The target is a DUF4258 domain-containing protein from Gemmataceae, possibly a single domain of it, and the binder is a nanobody.

Target sequence: MAQFLWIDWNQAKLAMHHLSTDEVEFAWEHRRDVAEWDEPEPGVESYGRVPNGRWVKIIWRHNGLGDEDLVFVITAYHVPVPPGRINH

Starting nanobody: QVQLQESGGGLVQAGGSLRLSCAASGSSISGDLVGWYRQAPGKEREFVAAISSSGTTNYADSVKGRFTISRDNAKNTVYLQMNSLKPEDTAVYYCAVIGEETGRLKYWGQGTQVTVSS

A model of the two together, with the target as the first chain:
Amino acid sequence: MAQFLWIDWNQAKLAMHHLSTDEVEFAWEHRRDVAEWDEPEPGVESYGRVPNGRWVKIIWRHNGLGDEDLVFVITAYHVPVPPGRINH
Amino acid sequence: QVQLQESGGGLVQAGGSLRLSCAASGSSISGDLVGWYRQAPGKEREFVAAISSSGTTNYADSVKGRFTISRDNAKNTVYLQMNSLKPEDTAVYYCAVIGEETGRLKYWGQGTQVTVSS
């Protein structure tokens, strides 16, 4: 199981979007990674379902040491449908 | 630039306690997220604990209930109280400043050795 770093800043971001940390952790654990970038700052774009079945988009990164040990969520919010390969 | 200096490590018997200190110089860390990491021989560094500028704490599951992170902004210092120590806690302990809006390590201390004998 991943370790999440929750602080006031990123919890406030979730609260703005009416998501709890538990919901985002659940969606993250069952996620599909769609994109990863290094600039202007490293990030991963992922999509997963919260327990009620709604899709959420998660923007997150590792904490710079041992990539799988610590997850920092930058933001997350509900989306109607994740991006598909149809758009190619 | 911030310089971080850890202290308080040493040799202790299993079940014992140690208190680590992370003193910062060059700039205030009172507005920063500060964490402790550790690295055992032959292993990767791992997260131990962090405390935000507002005092919100995070702990690795392996140390919850045994370790307590705290800060004293007047002394520009963060502490890690380690109780009920186990041989598995043997490692070099590092403090680090973490960007609160990025979650990324920014500055890194030099480390202090903790050795827990059985």

The site on the target combines strand residues, including Gln3, Leu5, Arg61, Leu70 and Phe72, with helical Asp8 and Trp9 and loop residues such as Trp6, Ile7, Glu41, Asn63 and Leu65. Numbering runs sequentially along each chain, not by an antibody scheme.

Every structure and outcome here is computed, and none is measured in a lab. Each trial edits the parent, meaning the best nanobody so far, and is compared with it.

## Trial 1: R104K

Arg104 in the binder's CDR3 lies against target Arg61. The predicted effect of R104K on binding is favorable, and the edit is kept. Lysine only grazes Arg61, which may ease the crowding of two positive charges. Binder Tyr37 also moves its hydrogen bond onto the backbone of target Asn63.

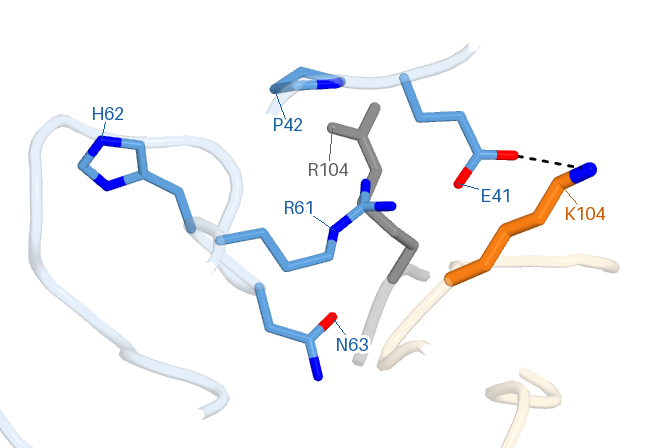
R104K near target Glu41 and Arg61, with the old side chain gray, the new one orange and target residues blue. Each close-up shows one of several predicted models, with close polar atoms joined by dashes; the text counts only contacts that most of the models share.

## Trial 2: G103N

Gly103 in CDR3 brushes target Arg61, Asn63 and Phe72. With G103N, predicted affinity worsens sharply. No reliable bound arrangement emerges. Asparagine may fit poorly here, or the loop may depend on glycine's flexibility.

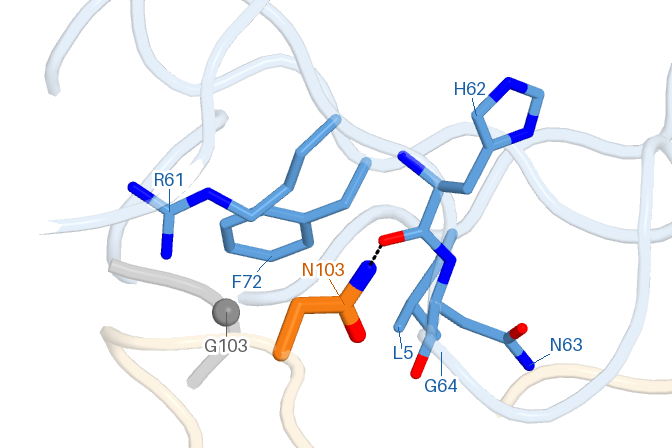
G103N near target Arg61, Asn63 and Phe72.

## Trial 3: I98N and K104L

In CDR3, Ile98 lightly touches target Asn63, and Lys104 grazes target Arg61. Compared with the parent, I98N with K104L is predicted to reduce affinity. Asn98 remains peripheral, while Leu104 rests on target Glu41, Pro42 and Arg61. A hydrocarbon side chain may suit those charged neighbors poorly, though the two edits are not separated here.

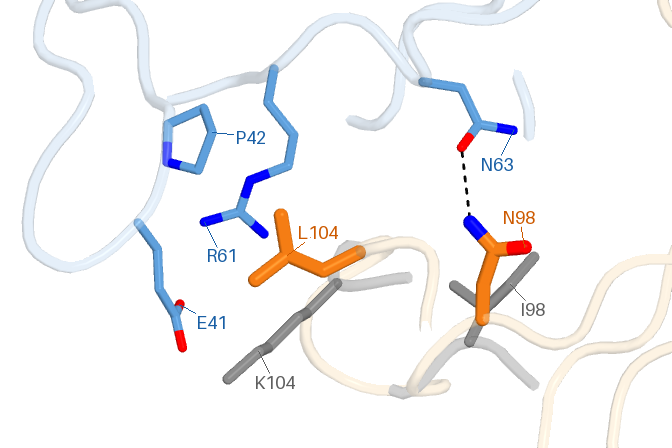
I98N and K104L with target Glu41, Pro42, Arg61 and Asn63.

## Trial 4: T102L and G103L

Binder Thr102 and Gly103 both skim target Arg61 and Phe72. Introduced together, T102L and G103L impair modelled binding. Leu102 reaches target Trp9, Leu103 meets target Ile7 and Phe72, and both backbones bond to Arg61. However, binder Leu33 loses Ile7, so the added bulk may displace existing packing.

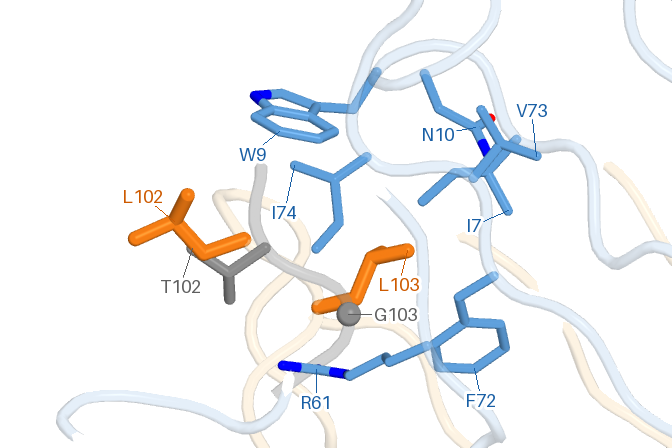
T102L and G103L with target Ile7, Trp9, Arg61 and Phe72.

## Trial 5: T56V

Thr56 in CDR2 hydrogen-bonds to target Asp8. The computed effect of T56V on binding is about neutral, so the parent stays. Valine keeps threonine's shape and rests against Asp8, while binder Ser52 picks up a hydrogen bond to it, perhaps making up for the missing hydroxyl.

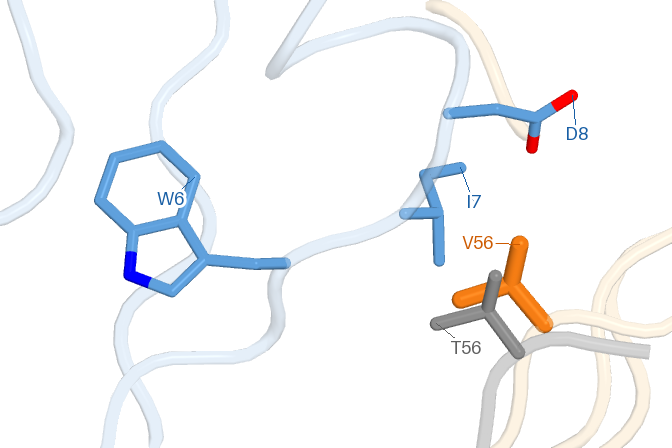
T56V beside target Ile7 and Asp8.

## Trial 6: S52D and S54A

In CDR2, Ser52 sits against target Ile7, and Ser54 hydrogen-bonds to target Asp8. With S52D and S54A, predicted affinity improves, and both edits carry forward. Asp52 keeps the Ile7 contact and bonds to the backbone of Asp8, while Ala54 packs against Asp8. A carboxylate accepting a backbone hydrogen bond could anchor the loop well, but neither edit can be credited alone.

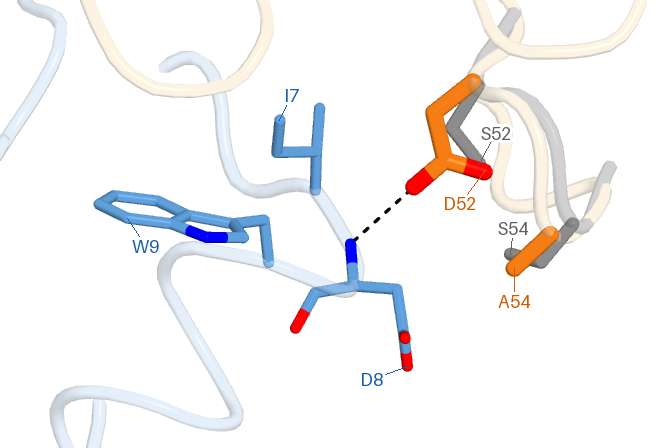
S52D and S54A with target Ile7, Asp8 and Trp9.

## Trial 7: D52Y

Binder Asp52 touches target Ile7 and bonds to the target backbone at Asp8. D52Y is predicted to reduce affinity greatly. The complex has no dependable pose, probably because the ring is too large for this spot and cannot reproduce the carboxylate's bond.

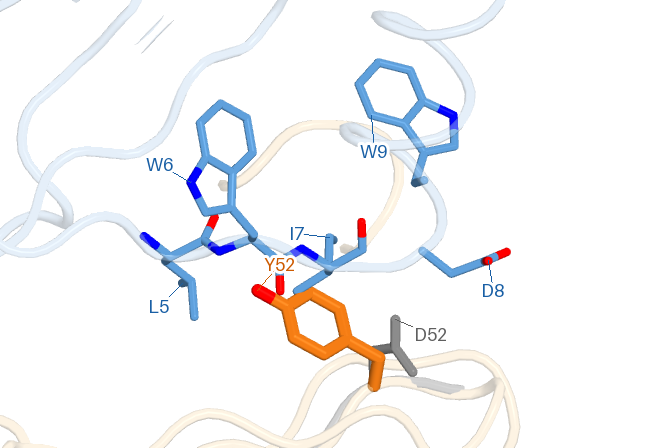
D52Y laid onto the parent's pose near target Ile7 and Asp8.

## Trial 8: E101Y and K104N

Glu101 in CDR3 lies on target Trp9, and in this parent binder Lys104 forms a salt bridge with target Glu41. Together, E101Y and K104N severely impair modelled binding. Tyr101 still covers Trp9, and Asn104 hydrogen-bonds to target Arg61. Losing the charge pair is a plausible cost, although the tyrosine may contribute.

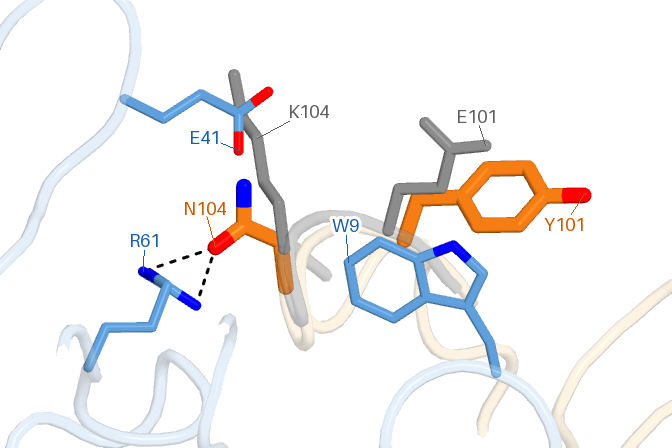
E101Y and K104N with target Trp9, Glu41 and Arg61.

## Trial 9: Y59N and E101M

The backbone of Tyr59 in CDR2 bonds to target Gln3, and binder Glu101 contacts target Trp9. The predicted effect of Y59N with E101M is detrimental. Met101 stays on Trp9, but Asn59 hardly reaches Gln3, and binder Lys104 no longer packs against target Glu41. The loss may come from loosening at both edges of the site.

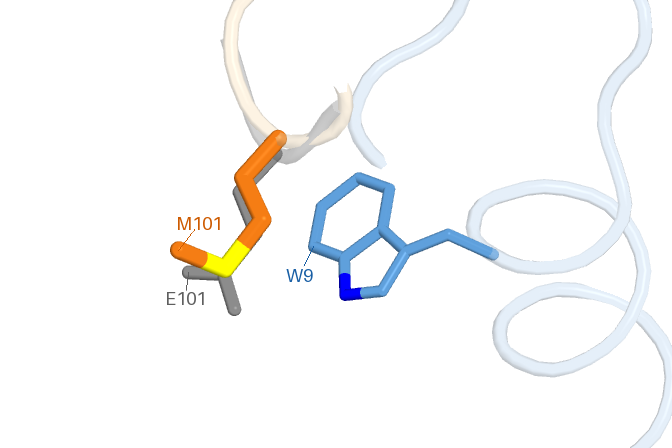
E101M against target Trp9.

## Trial 10: E100V and L105S

In CDR3, Glu100 rests on target Ile7, and Leu105 on target Asn63 and Leu65. With E100V and L105S, computed affinity drops steeply. Val100 touches Ile7 and target Trp9, whereas Ser105 makes no lasting contact. Removing nonpolar cover from Leu65 is a likely cause, though the edits act together.

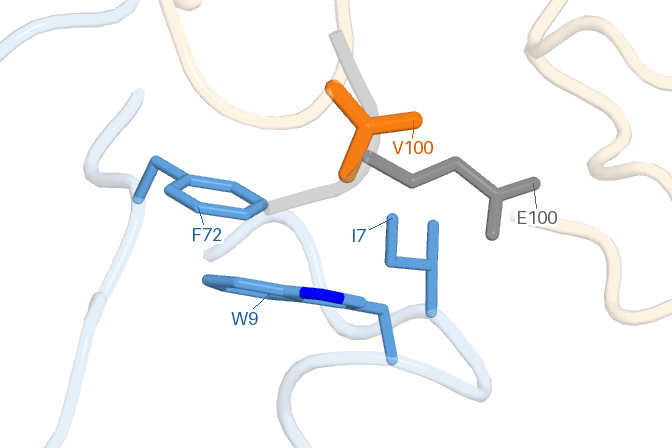
E100V with target Ile7, Trp9 and Phe72.

## Trial 11: D52S and E101R

Binder Asp52 contacts target Ile7 and the backbone of target Asp8, while binder Glu101 lies on target Trp9. D52S with E101R is expected to lower affinity relative to the parent. The Ile7 and Trp9 contacts survive, but the backbone bond goes, as does the packing of binder Lys104 on target Glu41. This fits a useful role for Asp52, without excluding a cost from the charge reversal at 101.

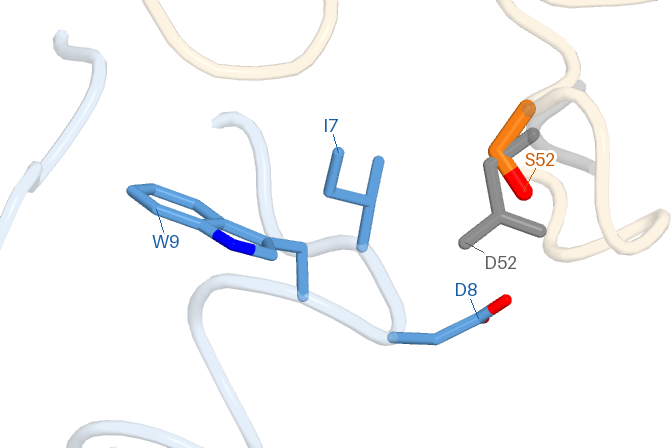
D52S with target Ile7, Asp8 and Trp9.

## Trial 12: I98N and G99E

Neither Ile98 nor Gly99 in CDR3 touches the target consistently in this parent. Introduced together, I98N and G99E improve modelled binding, and both are kept. Asn98 just reaches target Asn63, and Glu99 has no stable partner, so direct contacts do not explain the gain. The loop may seat the framework better, since binder Tyr37 gains packing on target Asn63 and Leu70, and binder Phe47 on target Leu5.

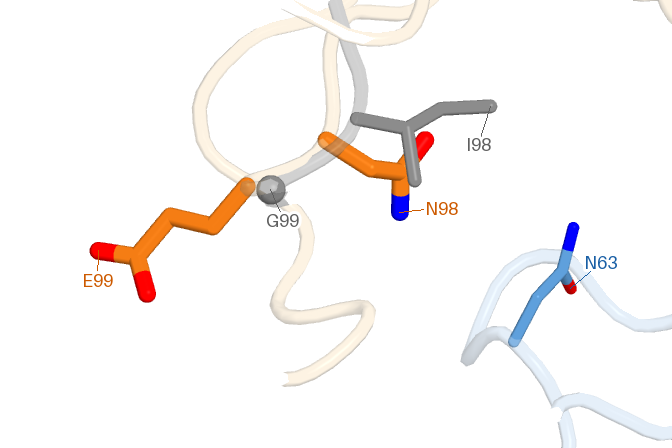
I98N and G99E near target Asn63.

## Trial 13: D52Y and E101R

Binder Asp52 still meets target Ile7 and the backbone of target Asp8, and binder Glu101 meets target Trp9. The predicted effect of D52Y with E101R is unfavorable. The nanobody shifts, placing Tyr52 on target Leu5, Leu65 and Leu70, while Arg101 stays with Trp9. Binder Leu33 loses Ile7, and binder Tyr37 loses target Asn63. The ring seems to find room only by disturbing the original fit.

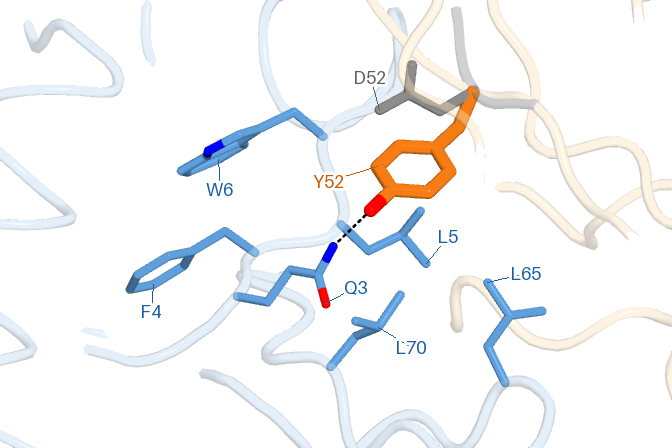
D52Y, with the parent laid onto the new pose, near target Leu5, Leu65 and Leu70.

## Trial 14: T56V

Binder Thr56 now only skims target Trp6, Ile7, Asp8 and Gln11. With T56V, predicted affinity is roughly maintained, and the parent is unchanged. Valine leans on Asp8. Taken with trial 5, this suggests that the hydroxyl is dispensable.

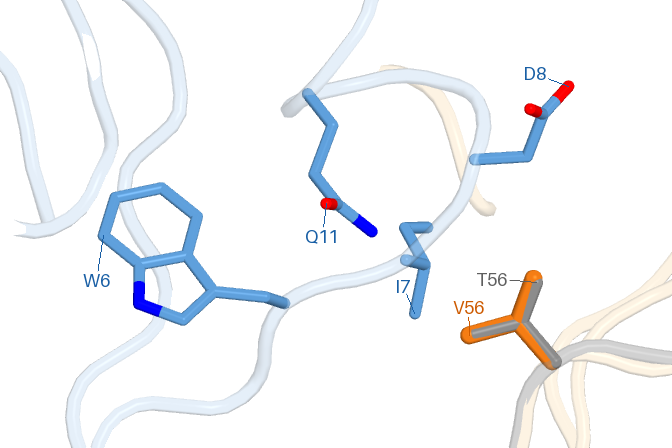
T56V with target Trp6, Ile7, Asp8 and Gln11.

## Trial 15: K104L

Binder Lys104 packs against target Glu41 and forms a salt bridge with it. K104L alone is predicted to reduce affinity. Leucine touches Glu41 and target Arg61 but cannot pair with a charge, which suggests that the salt bridge is worth more than the extra packing.

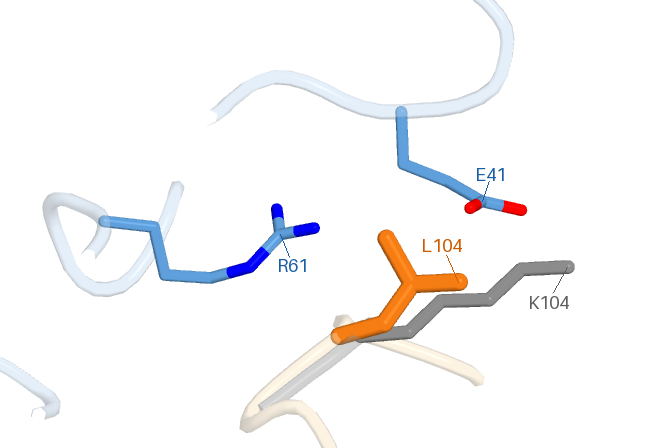
K104L with target Glu41 and Arg61.

## Trial 16: E101L and L105M

Binder Glu101 lies on target Trp9, and binder Leu105 on target Leu65. In combination, E101L and L105M strongly impair modelled binding. Both new side chains keep those partners, but binder Leu33 loses target Ile7, and binder Tyr37 loses target Asn63. The damage may therefore be indirect, arising from how CDR3 sits.

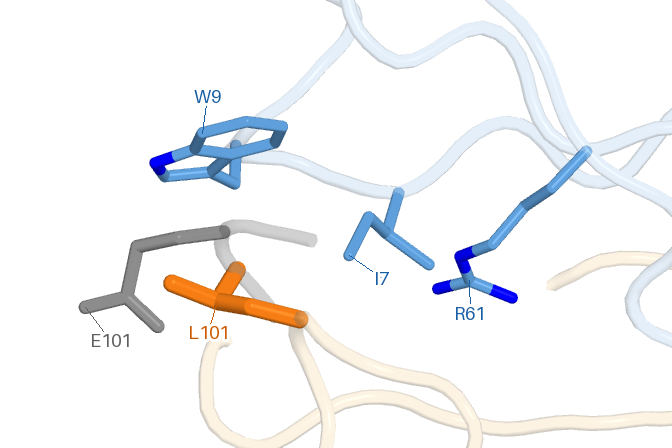
E101L with target Ile7, Trp9 and Arg61.

## Trial 17: T102P and L105K

Binder Thr102 brushes target Arg61, Phe72 and Ile74, while binder Leu105 covers target Leu65. The predicted effect of T102P with L105K is highly detrimental. No convincing complex forms in the model. Proline restricts the backbone and lysine brings charge to a nonpolar contact, so either could be responsible.

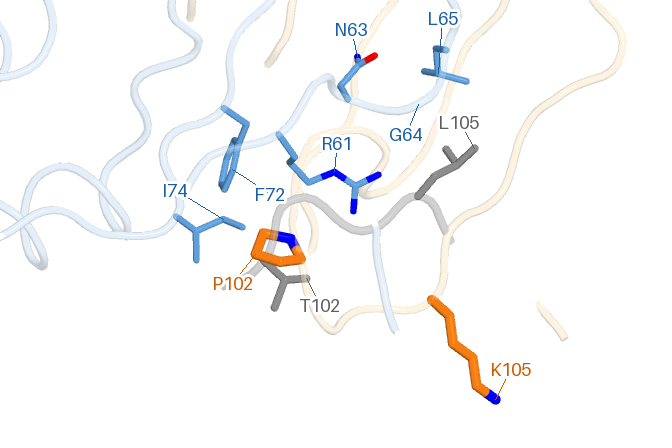
T102P and L105K laid onto the parent's pose near target Arg61, Leu65 and Phe72.

## Trial 18: N58Y and K104M

Asn58 in CDR2 packs against target Leu5 and bonds to the backbone of target Trp6, while binder Lys104 pairs with target Glu41. With N58Y and K104M, computed affinity falls sharply. The pose becomes uncertain, plausibly because two polar anchors are replaced at once.

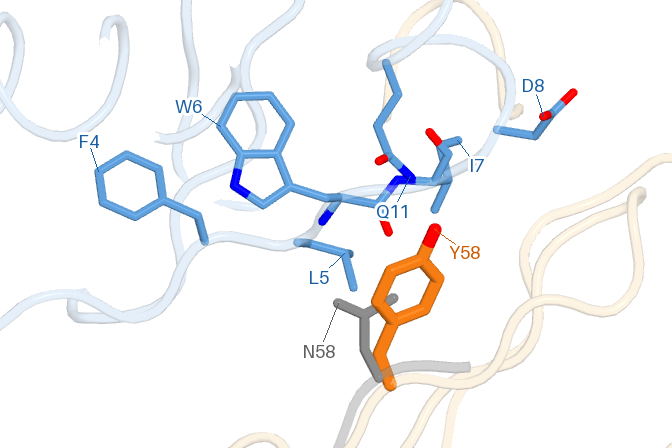
N58Y laid onto the parent's pose near target Leu5 and Trp6.

## Trial 19: L33A and L105M

Leu33 in CDR1 spans target Leu5 and Ile7, and binder Leu105 contacts target Leu65. L33A with L105M is predicted to weaken binding greatly. The model finds no trustworthy placement. Alanine is probably too short to bridge the two target side chains, though methionine at 105 was also part of the large loss in trial 16.

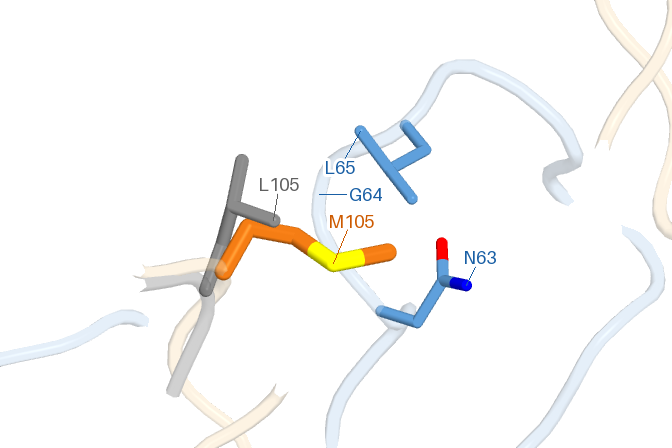
L105M laid onto the parent's pose near target Asn63 and Leu65.

## The resulting design

The best design comes from trial 12 and carries S52D, S54A, I98N, G99E and R104K. It is predicted to bind far better than the starting nanobody, and its interface is modelled with confidence.

Final nanobody: QVQLQESGGGLVQAGGSLRLSCAASGSSISGDLVGWYRQAPGKEREFVAAIDSAGTTNYADSVKGRFTISRDNAKNTVYLQMNSLKPEDTAVYYCAVNEEETGKLKYWGQGTQVTVSS

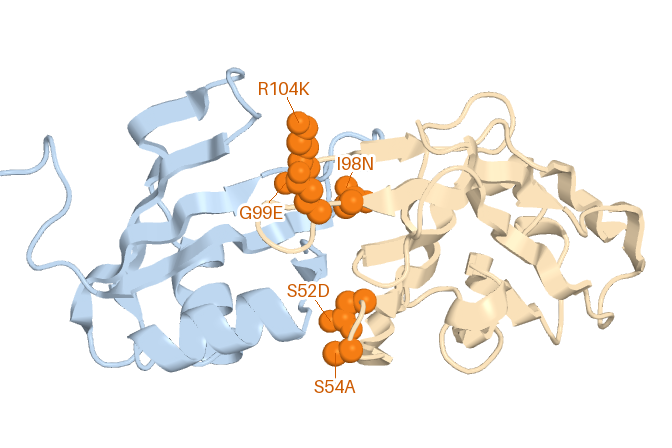
The final complex, with the target pale blue, the binder pale orange and side chains that differ from the start as orange spheres.

## What the target wants

The predictions favor nonpolar cover for the target's Leu5, Ile7, Leu65 and Leu70. Binder Leu33 spans the first two, and framework Tyr37, Arg45, Phe47 and Trp108 join Leu105 in covering the rest. Every variant that replaces Leu105 fares much worse, although each carries a second edit.

Around this core, they favor compact polar side chains that bond to the target backbone: binder Asp52 to Asp8, and binder Asn58 to Trp6. Binder Tyr59 adds a backbone bond to target Gln3. Lysine at binder position 104, opposite target Glu41, is preferred to both arginine and leucine in single edits.

Binder position 56 accepts threonine or valine. Ala54, Asn98 and Glu99 are supported only through paired edits. Glu101 is worth keeping, since no variant that replaces it improves the design, even when contact with target Trp9 survives.

The predictions argue against a bulky ring at binder position 52, a side chain in place of Gly103, and losing the charge at 104. New hydrophobic contacts are not favored when they cost the hold of binder Leu33 on target Ile7 or of binder Tyr37 on target Asn63.